# Tuning a minibinder against a DUF3558 protein

The target, a DUF3558 domain-containing protein from Hoyosellaceae: METRGLRRVGAGLAAALCVLLTACSDGAETEPEPQQDEPGQVDAAGLFFGECGGVSADELMQTTGISNVRLIERNSVGCRWEDPNFFGARASFSWYRGSPIGRERALVELSGRDVFDVSMQGPNGELHGFAGRGVGICEVSIESESDFFVWSVVFDQLSPPRDMCERVEALAEMTVTRAE

The starting minibinder, 65 residues long: MRFDVRDDDGQPLIIDAFPDDDHANFGAYRVAIEADGDITNITLIGIDSDDSLIEAAKEWFKENR

Modelled complex:
């Protein structure tokens, strides 16, 4: 029977009000932990790479040479772009929080890509990672403390550029240079 | 895609995901799991449905909390 208001409405509100009132009455100067809506305030532990790695769709197109992309997904994993052309290119940026880069490297090696080390200058010193070259695809993953990010671009399958990984490294350098 | 679920102990989880097109042959998804304000990201493989994604994410969170 019961449970009409019990499961969420009454109990949740009452508990929240009691906690807030106690905190306001007793301390006032101590603010609650920041919400996760401010990416730069997450744990206050490391670099903030910016939404979509700090790279606009226009900059993505200019840096990679891809003629047309549109942002198709943006959530707490990252950002995805796609050229709507049938054989069109696509790209993604993902910020892996709390995951070891070595697991990503292992996955890229299992895919049969040519994996090699990369490094670049960040705001607080040199950052290290890897690139994974495949047929018409390059991934660049860069580690920062306990996090890493991934830029991955699938180029036009009909005529992929020979310098794919240099272009994706340039995206990663933009992300690193703009990090705070 | 986003799923609001609970783990085995009743803790709310928010699962955000999108396909990892780079590893599509592995059934790969890039996933973010939010619990109690903390976000952890992982790539999950062998995914063939929304239900398998949710179960894999819950299992990973259970093993790594």
């Amino acid at each position: 029977m019961e449970t009409r208001g019990l499961r969420r409405v009454g109990a949740g509100l009452a508990a929240a009000l009691c906690v807030l009132l106690t905190a306001c009455s007793d301390g006032a100067e101590t603010e609650p932990e920041p919400q996760q809506d401010e990416p730069g305030q997450v744990d206050a532990a490391g670099l903030f790479f910016g939404e979509c790695g700090g790279v606009s769709a226009d900059e993505l197109m200019q840096t990679t040479g891809i003629s047309n992309v549109r942002l198709i997904e943006r959530n707490s994993v990252g950002c995805r772009w796609e050229d709507p052309n049938f054989f069109g290119a696509r790209a993604s940026f993902s910020w892996y929080r709390g995951s070891p880069i070595g697991r990503e490297r292992a996955l890229v090696e299992l895919s049969g890509r040519d994996v090699f080390d990369v490094s670049m200058q960040g705001p607080n010193g040199e950052l290290h990672g890897f690139a994974g070259r495949g047929v018409g695809i390059c991934e660049v993953s860069i580690e920062s403390e306990s996090d890493f990010f991934v830029w991955s671009v699938v180029f036009d399958q009909l005529s992929p550029p020979r310098d794919m990984c240099e272009r994706v490294e340039a995206l990663a350098e933009m992300t690193v240079t703009r990090a705070e | 895609m986003r799923f609001d679920v609970r783990d085995d102990d009743g803790q709310p989880l928010i699962i955000d995901a999108f396909p990892d097109d780079d590893h599509a042959n592995f059934g790969a998804y890039r996933v973010a799991i939010e619990a109690d304000g903390d976000i952890t990201n992982i790539t999950l493989i062998g995914i063939d449905s929304d239900d398998s994604l949710i179960e894999a994410a819950k299992e990973w969170f259970k093993e790594n909390r």

The site spanned a set of target strands, their neighboring loops and a helix. The binder's second strand lay against the target's E73 to R80 stretch, and the loop after it reached toward target R90, R113 and E139. The binder's third and fourth strands met the surface around target Y96 and the helix carrying R103, E104 and L107.

All structures and binding effects here were computed, not measured. Each design made one mutation in the current lead, which at first was the starting sequence.

## The third and fourth strands

Provided R30Q was present, the binder's predicted hold on the target loosened sharply. On the third strand, R30 had hydrogen-bonded to target S92 and S94 and rested against Y96. Glutamine is shorter and uncharged, so it may have lacked the reach or charge this spot favored. The variant could not be placed reliably, leaving its contacts unknown.

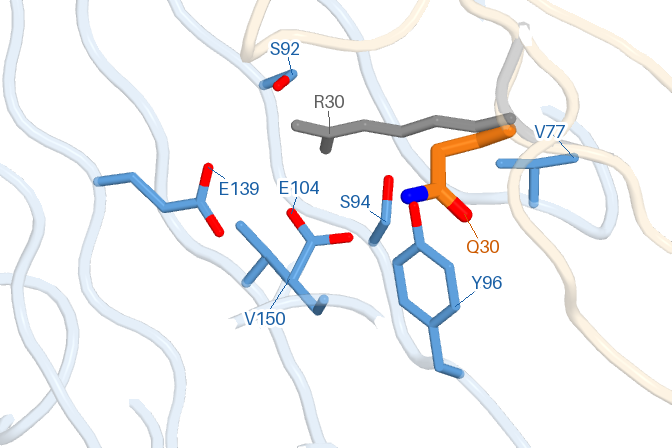
R30Q laid onto the earlier design's pose, with the old side chain in gray, the new one in orange and target residues, including S92, S94 and Y96, in blue. In every panel, a dashed line is a polar contact in that particular model; the text counts only contacts that most of the models share.

From what the model said, N41E likely diminished binding a great deal. N41 had tied the fourth strand to the target through hydrogen bonds to the backbone of S76, W95 and R97. An asparagine side chain can both donate and accept hydrogen bonds, whereas charged glutamate only accepts them. That could have broken the network, though no trustworthy structure emerged to show it.

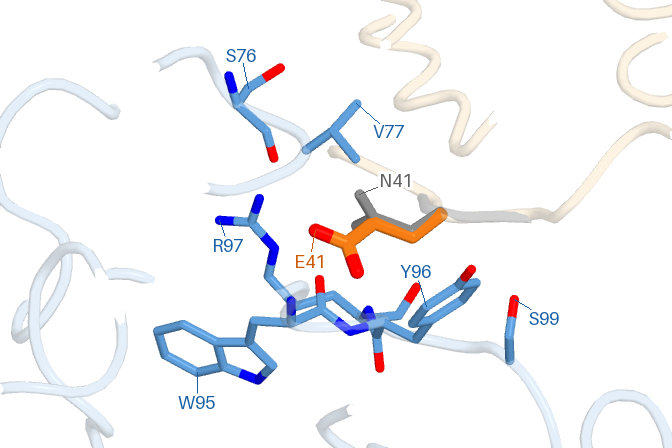
N41E laid onto the earlier design's pose, near target S76, W95, Y96 and R97.

Computationally, the binder carrying T40W bound less well than the current lead. This fourth-strand threonine had only grazed target R97 and G98, and tryptophan merely brushed R97. The large ring gained no real packing, but such faint contacts did not explain the decline.

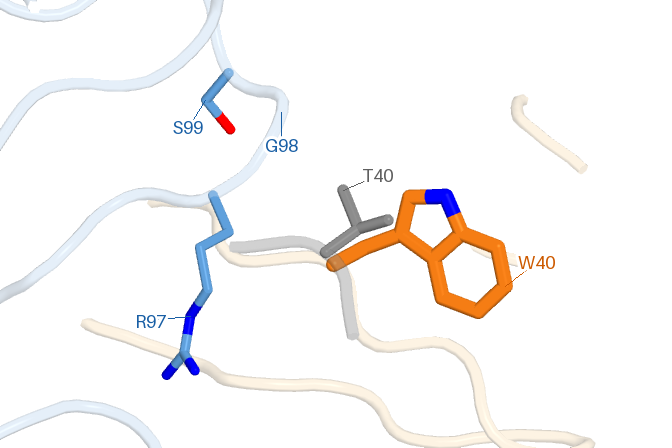
T40W beside target R97, G98 and S99.

With T43D in place, the modelled grip became much weaker. Farther along the fourth strand, T43 had hydrogen-bonded to target Y96, leaned on L107 and bonded through its backbone to R103. The aspartate variant had no dependable placement. A negative charge near target E104 was a plausible cause.

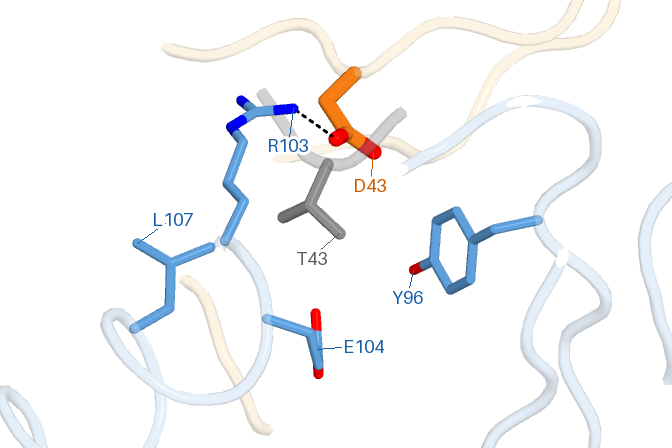
T43D among target Y96, R103, E104 and L107.

The model suggested that T43R diminished binding, though less severely. Here too, the binder's position was uncertain. A positive charge might have suited target E104, but long, flexible arginine was probably a poor substitute for threonine's close fit against Y96 and L107.

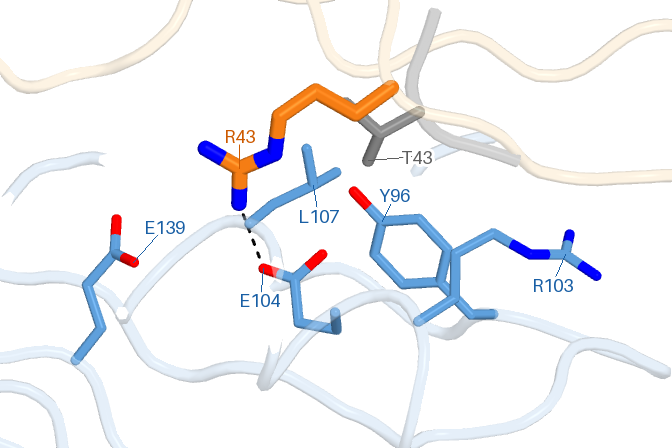
T43R with target Y96, E104, L107 and E139.

In the calculations, the T43V design compared very unfavorably with the current lead. Valine has nearly the shape of threonine, with a methyl in place of the hydroxyl. No convincing complex was obtained, but so large a loss from so small a change pointed to the hydrogen bond with target Y96 as important.

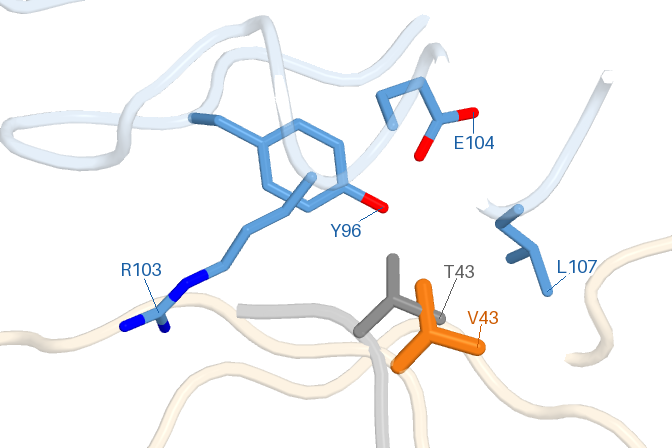
T43V next to target Y96, R103 and L107.

Once N41W was introduced, the expected hold slackened greatly. The binder found no well-defined position on the target. A bulky indole probably could not fit where asparagine had reached the backbone of target S76, W95 and R97. Like glutamate, it also lacked asparagine's compact amide. The starting sequence remained the current lead.

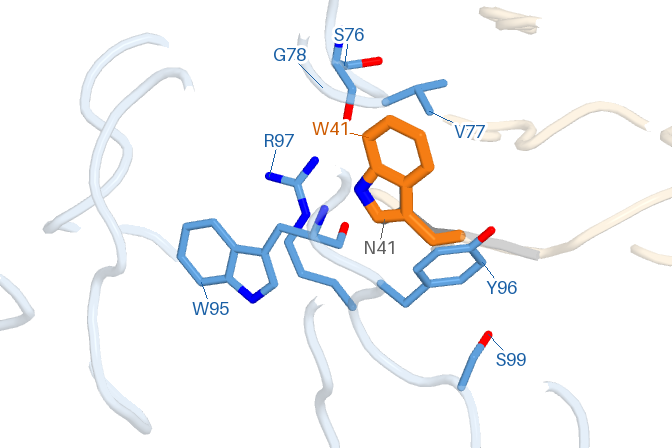
N41W laid onto the earlier design's pose, near target S76, W95, Y96 and R97.

## The loop between the second and third strands

According to the model, F26L likely enhanced binding by a wide margin. F26 had pressed against L107, L110 and S111 on the target helix, while the smaller leucine only skimmed L107 and S111. Elsewhere, binder F18 gained packing against target S92, binder H23 a hydrogen bond to S111, and binder R30 a salt bridge with E139. Hydrogen bonds from R30 to target S92 and from N41 to the backbone of target S76 were lost.

Removing the ring may have let the rest of the binder settle more favorably, a reminder that more contact at one position need not help the whole interface. The F26L design became the current lead.

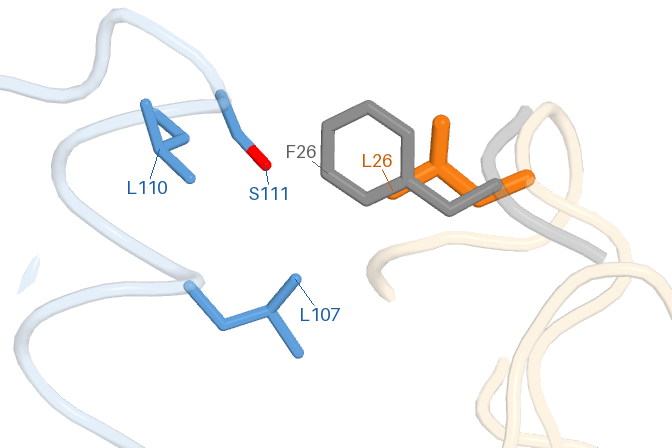
F26L facing target L107, L110 and S111.

Computationally, adding D22E left the binder far behind the current lead. In the loop, D22 had touched target I137 and hydrogen-bonded to S152, with a backbone bond to R113, but it also sat near the negative charge of target E139. Glutamate kept those bonds and added packing against R113 and S152, so the contacts did not account for the loss. Perhaps a longer acidic side chain was costly to fit into this space.

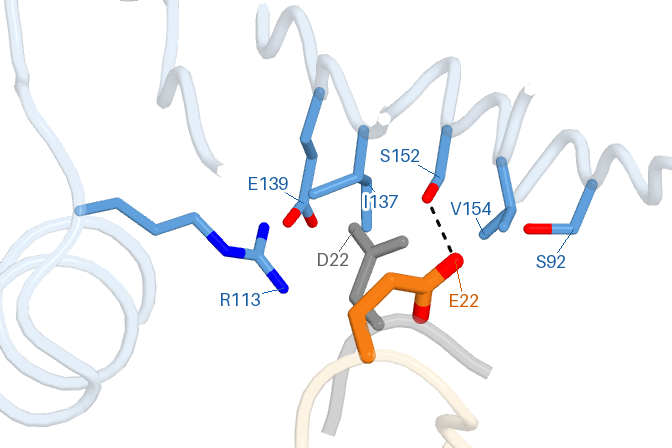
D22E among target R113, I137, E139 and S152.

Provided D22A was present, the predicted hold tightened greatly. Alanine kept the backbone hydrogen bond to target R113 and nestled against E139, where aspartate had brought a like charge. The bond to S152 and the contact with I137 disappeared, binder H23 left target L107, and binder D20 came near E139.

Removing an acid from this spot apparently outweighed those costs. That reading also fit D22E, which had retained the charge and added bulk. The design with F26L+D22A became the current lead.

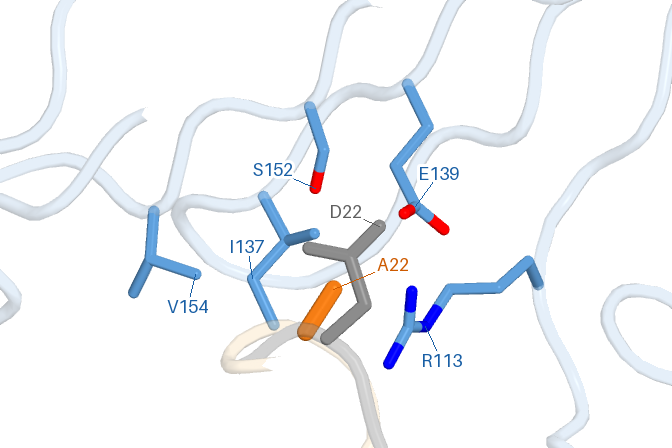
D22A with target R113, I137, E139 and S152.

## The patch around target R80

From what the model said, F18R likely cut binding severely. On the second strand, F18 had covered a broad patch made of target E73, V77, G78, C79, R80 and S92. Arginine kept only E73 and R80 from that patch, while hydrogen-bonding to S94 and the backbone of F93. Binder A17 also lost its backbone bond to target N75. The new polar contacts seemed a poor trade for the packing of a flat, nonpolar ring.

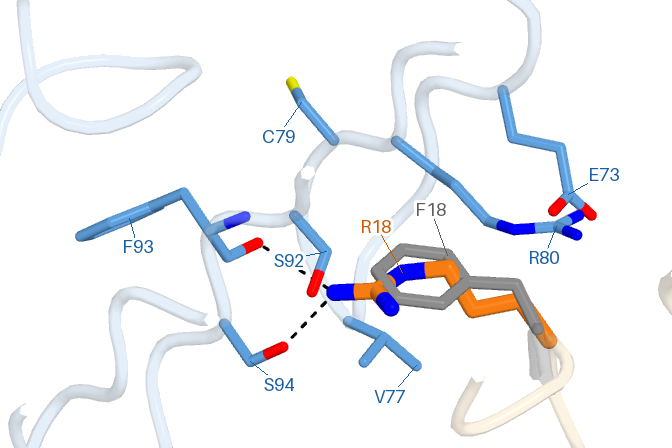
F18R near target E73, R80, F93 and S94.

The binder carrying D21P was computed to bind far less well than the current lead. Loop residue D21 had formed salt bridges with target R80 and R90, whereas proline made only glancing contact with R90, S92, I137 and V154. Binder P19 came away from R80, H23 lost its bond to target S111, and R30 traded its bond to target Y96 for bonds to S92 and S94.

Lost charge pairing and a constrained backbone could both have contributed. Adjacent acids thus seemed to play opposite roles: D21 had faced arginines, while D22 had sat beside a glutamate.

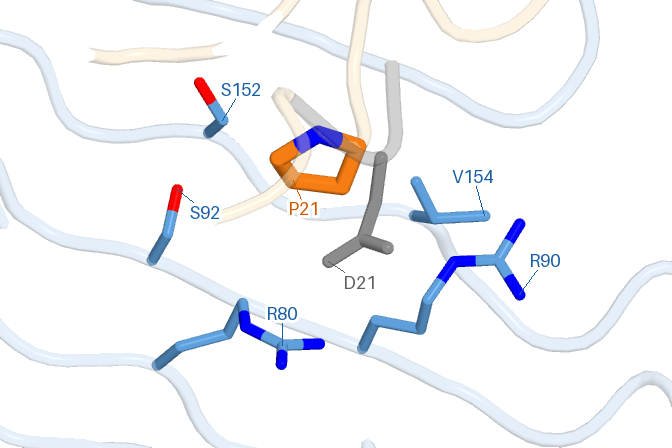
D21P beside target R80, R90, S92 and V154.

## Strand contacts from target V77 to the helix

With R30V present, the modelled hold loosened. In the current lead, R30 hydrogen-bonded to target Y96 and formed salt bridges with E104 and E139. Valine lay against V77 and Y96, and binder N41 gained contact with target W95, but the arginine's polar links were gone. Nonpolar packing appeared to repay only part of that loss. As with glutamine earlier, a shorter neutral residue fell behind arginine.

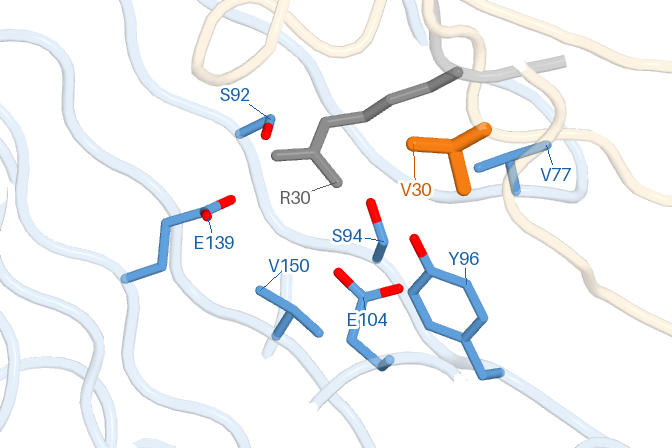
R30V among target V77, Y96, E104 and E139.

The model indicated that F18A likely weakened binding substantially. Of the ring's broad footprint, alanine retained only target E73, and the binder shifted on the target. Hydrogen bonds from binder D16 to the S76 backbone, A17 to N75 and R30 to Y96 were lost. Binder H23 picked up target L107 and R113, and R30 bonded to S92, evidently without compensating. Together with F18R, this suggested that the ring helped seat the whole binder.

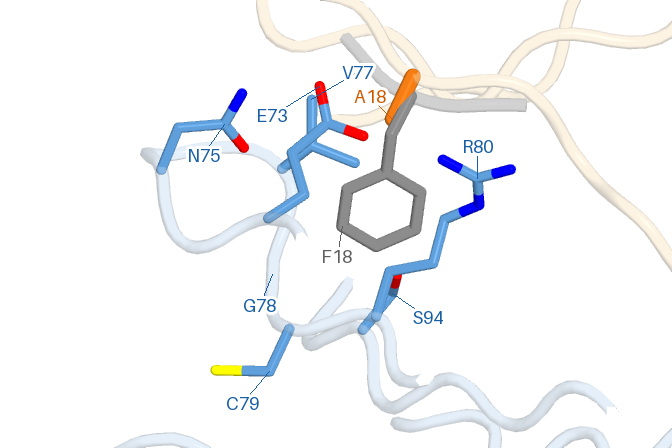
F18A with target E73, N75, V77, G78, C79 and R80.

Computationally, the T43Y design bound much less favorably than the current lead. In that lead, T43 hydrogen-bonded to target E104 as well as Y96, and its backbone bonded to R103. Tyrosine kept only the packing against L107. Binder I42 also lost touch with R103, and H23 switched from target S111 to R113. A hydroxyl alone was apparently not enough when carried at the far end of a large ring.

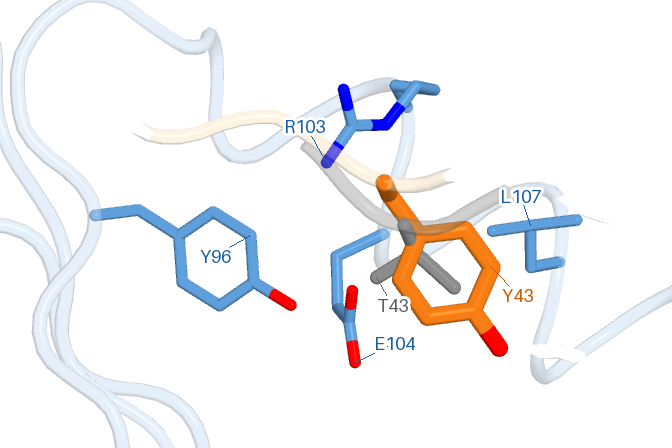
T43Y beside target Y96, R103, E104 and L107.

When T43R was added to F26L+D22A, the predicted hold loosened, as it had on the starting sequence. This time the contacts could be read: arginine formed a salt bridge with target E104 and stayed against L107, but gave up the hydrogen bonds to Y96 and R103. Binder R30 lost its own salt bridge to E104, and I42 parted from R103. The new arginine seemed to take over an existing partner at the expense of threonine's bonds.

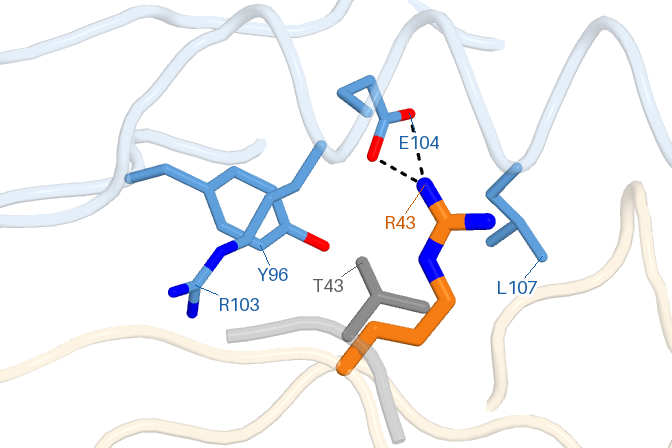
T43R near target Y96, R103, E104 and L107.

## The interface as a whole

The best design of the series carried F26L+D22A. It was predicted to bind far better than the starting sequence, and its interface was modelled with confidence.

Its sequence: MRFDVRDDDGQPLIIDAFPDDAHANLGAYRVAIEADGDITNITLIGIDSDDSLIEAAKEWFKENR

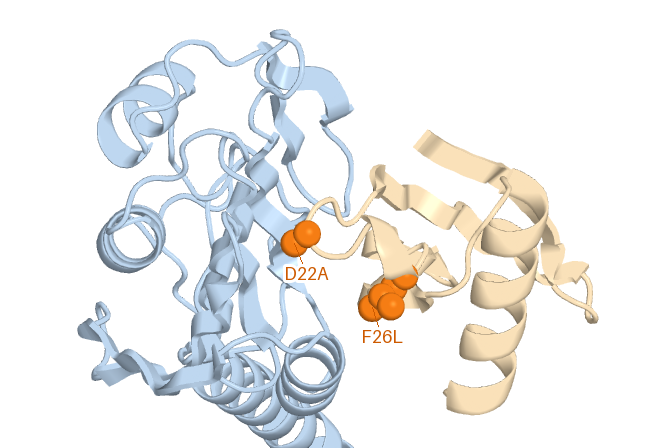
The whole final complex, with the target in pale blue, the binder in pale orange and the F26L and D22A side chains as orange spheres.

The predictions favored a binder that combined a broad nonpolar contact with closely matched polar ones. Phenylalanine at binder position 18 covered the patch around target V77 to R80, aspartate at 21 paired with R80 and R90, and arginine at 30 reached Y96, E104 and E139. On the fourth strand, small polar side chains fared best: asparagine at 41 for the backbone of target W95 and R97, and threonine at 43 for Y96 and E104.

In the loop, the predictions favored less bulk and less charge at particular spots, with leucine at 26 beside the target helix and alanine at 22 beside E139. They argued against an acid at 22, proline at 21, removing the ring at 18, a short neutral residue at 30 and tryptophan at 40. They also disfavored every replacement tried at 41 and 43, even the near-identical shape of valine for threonine.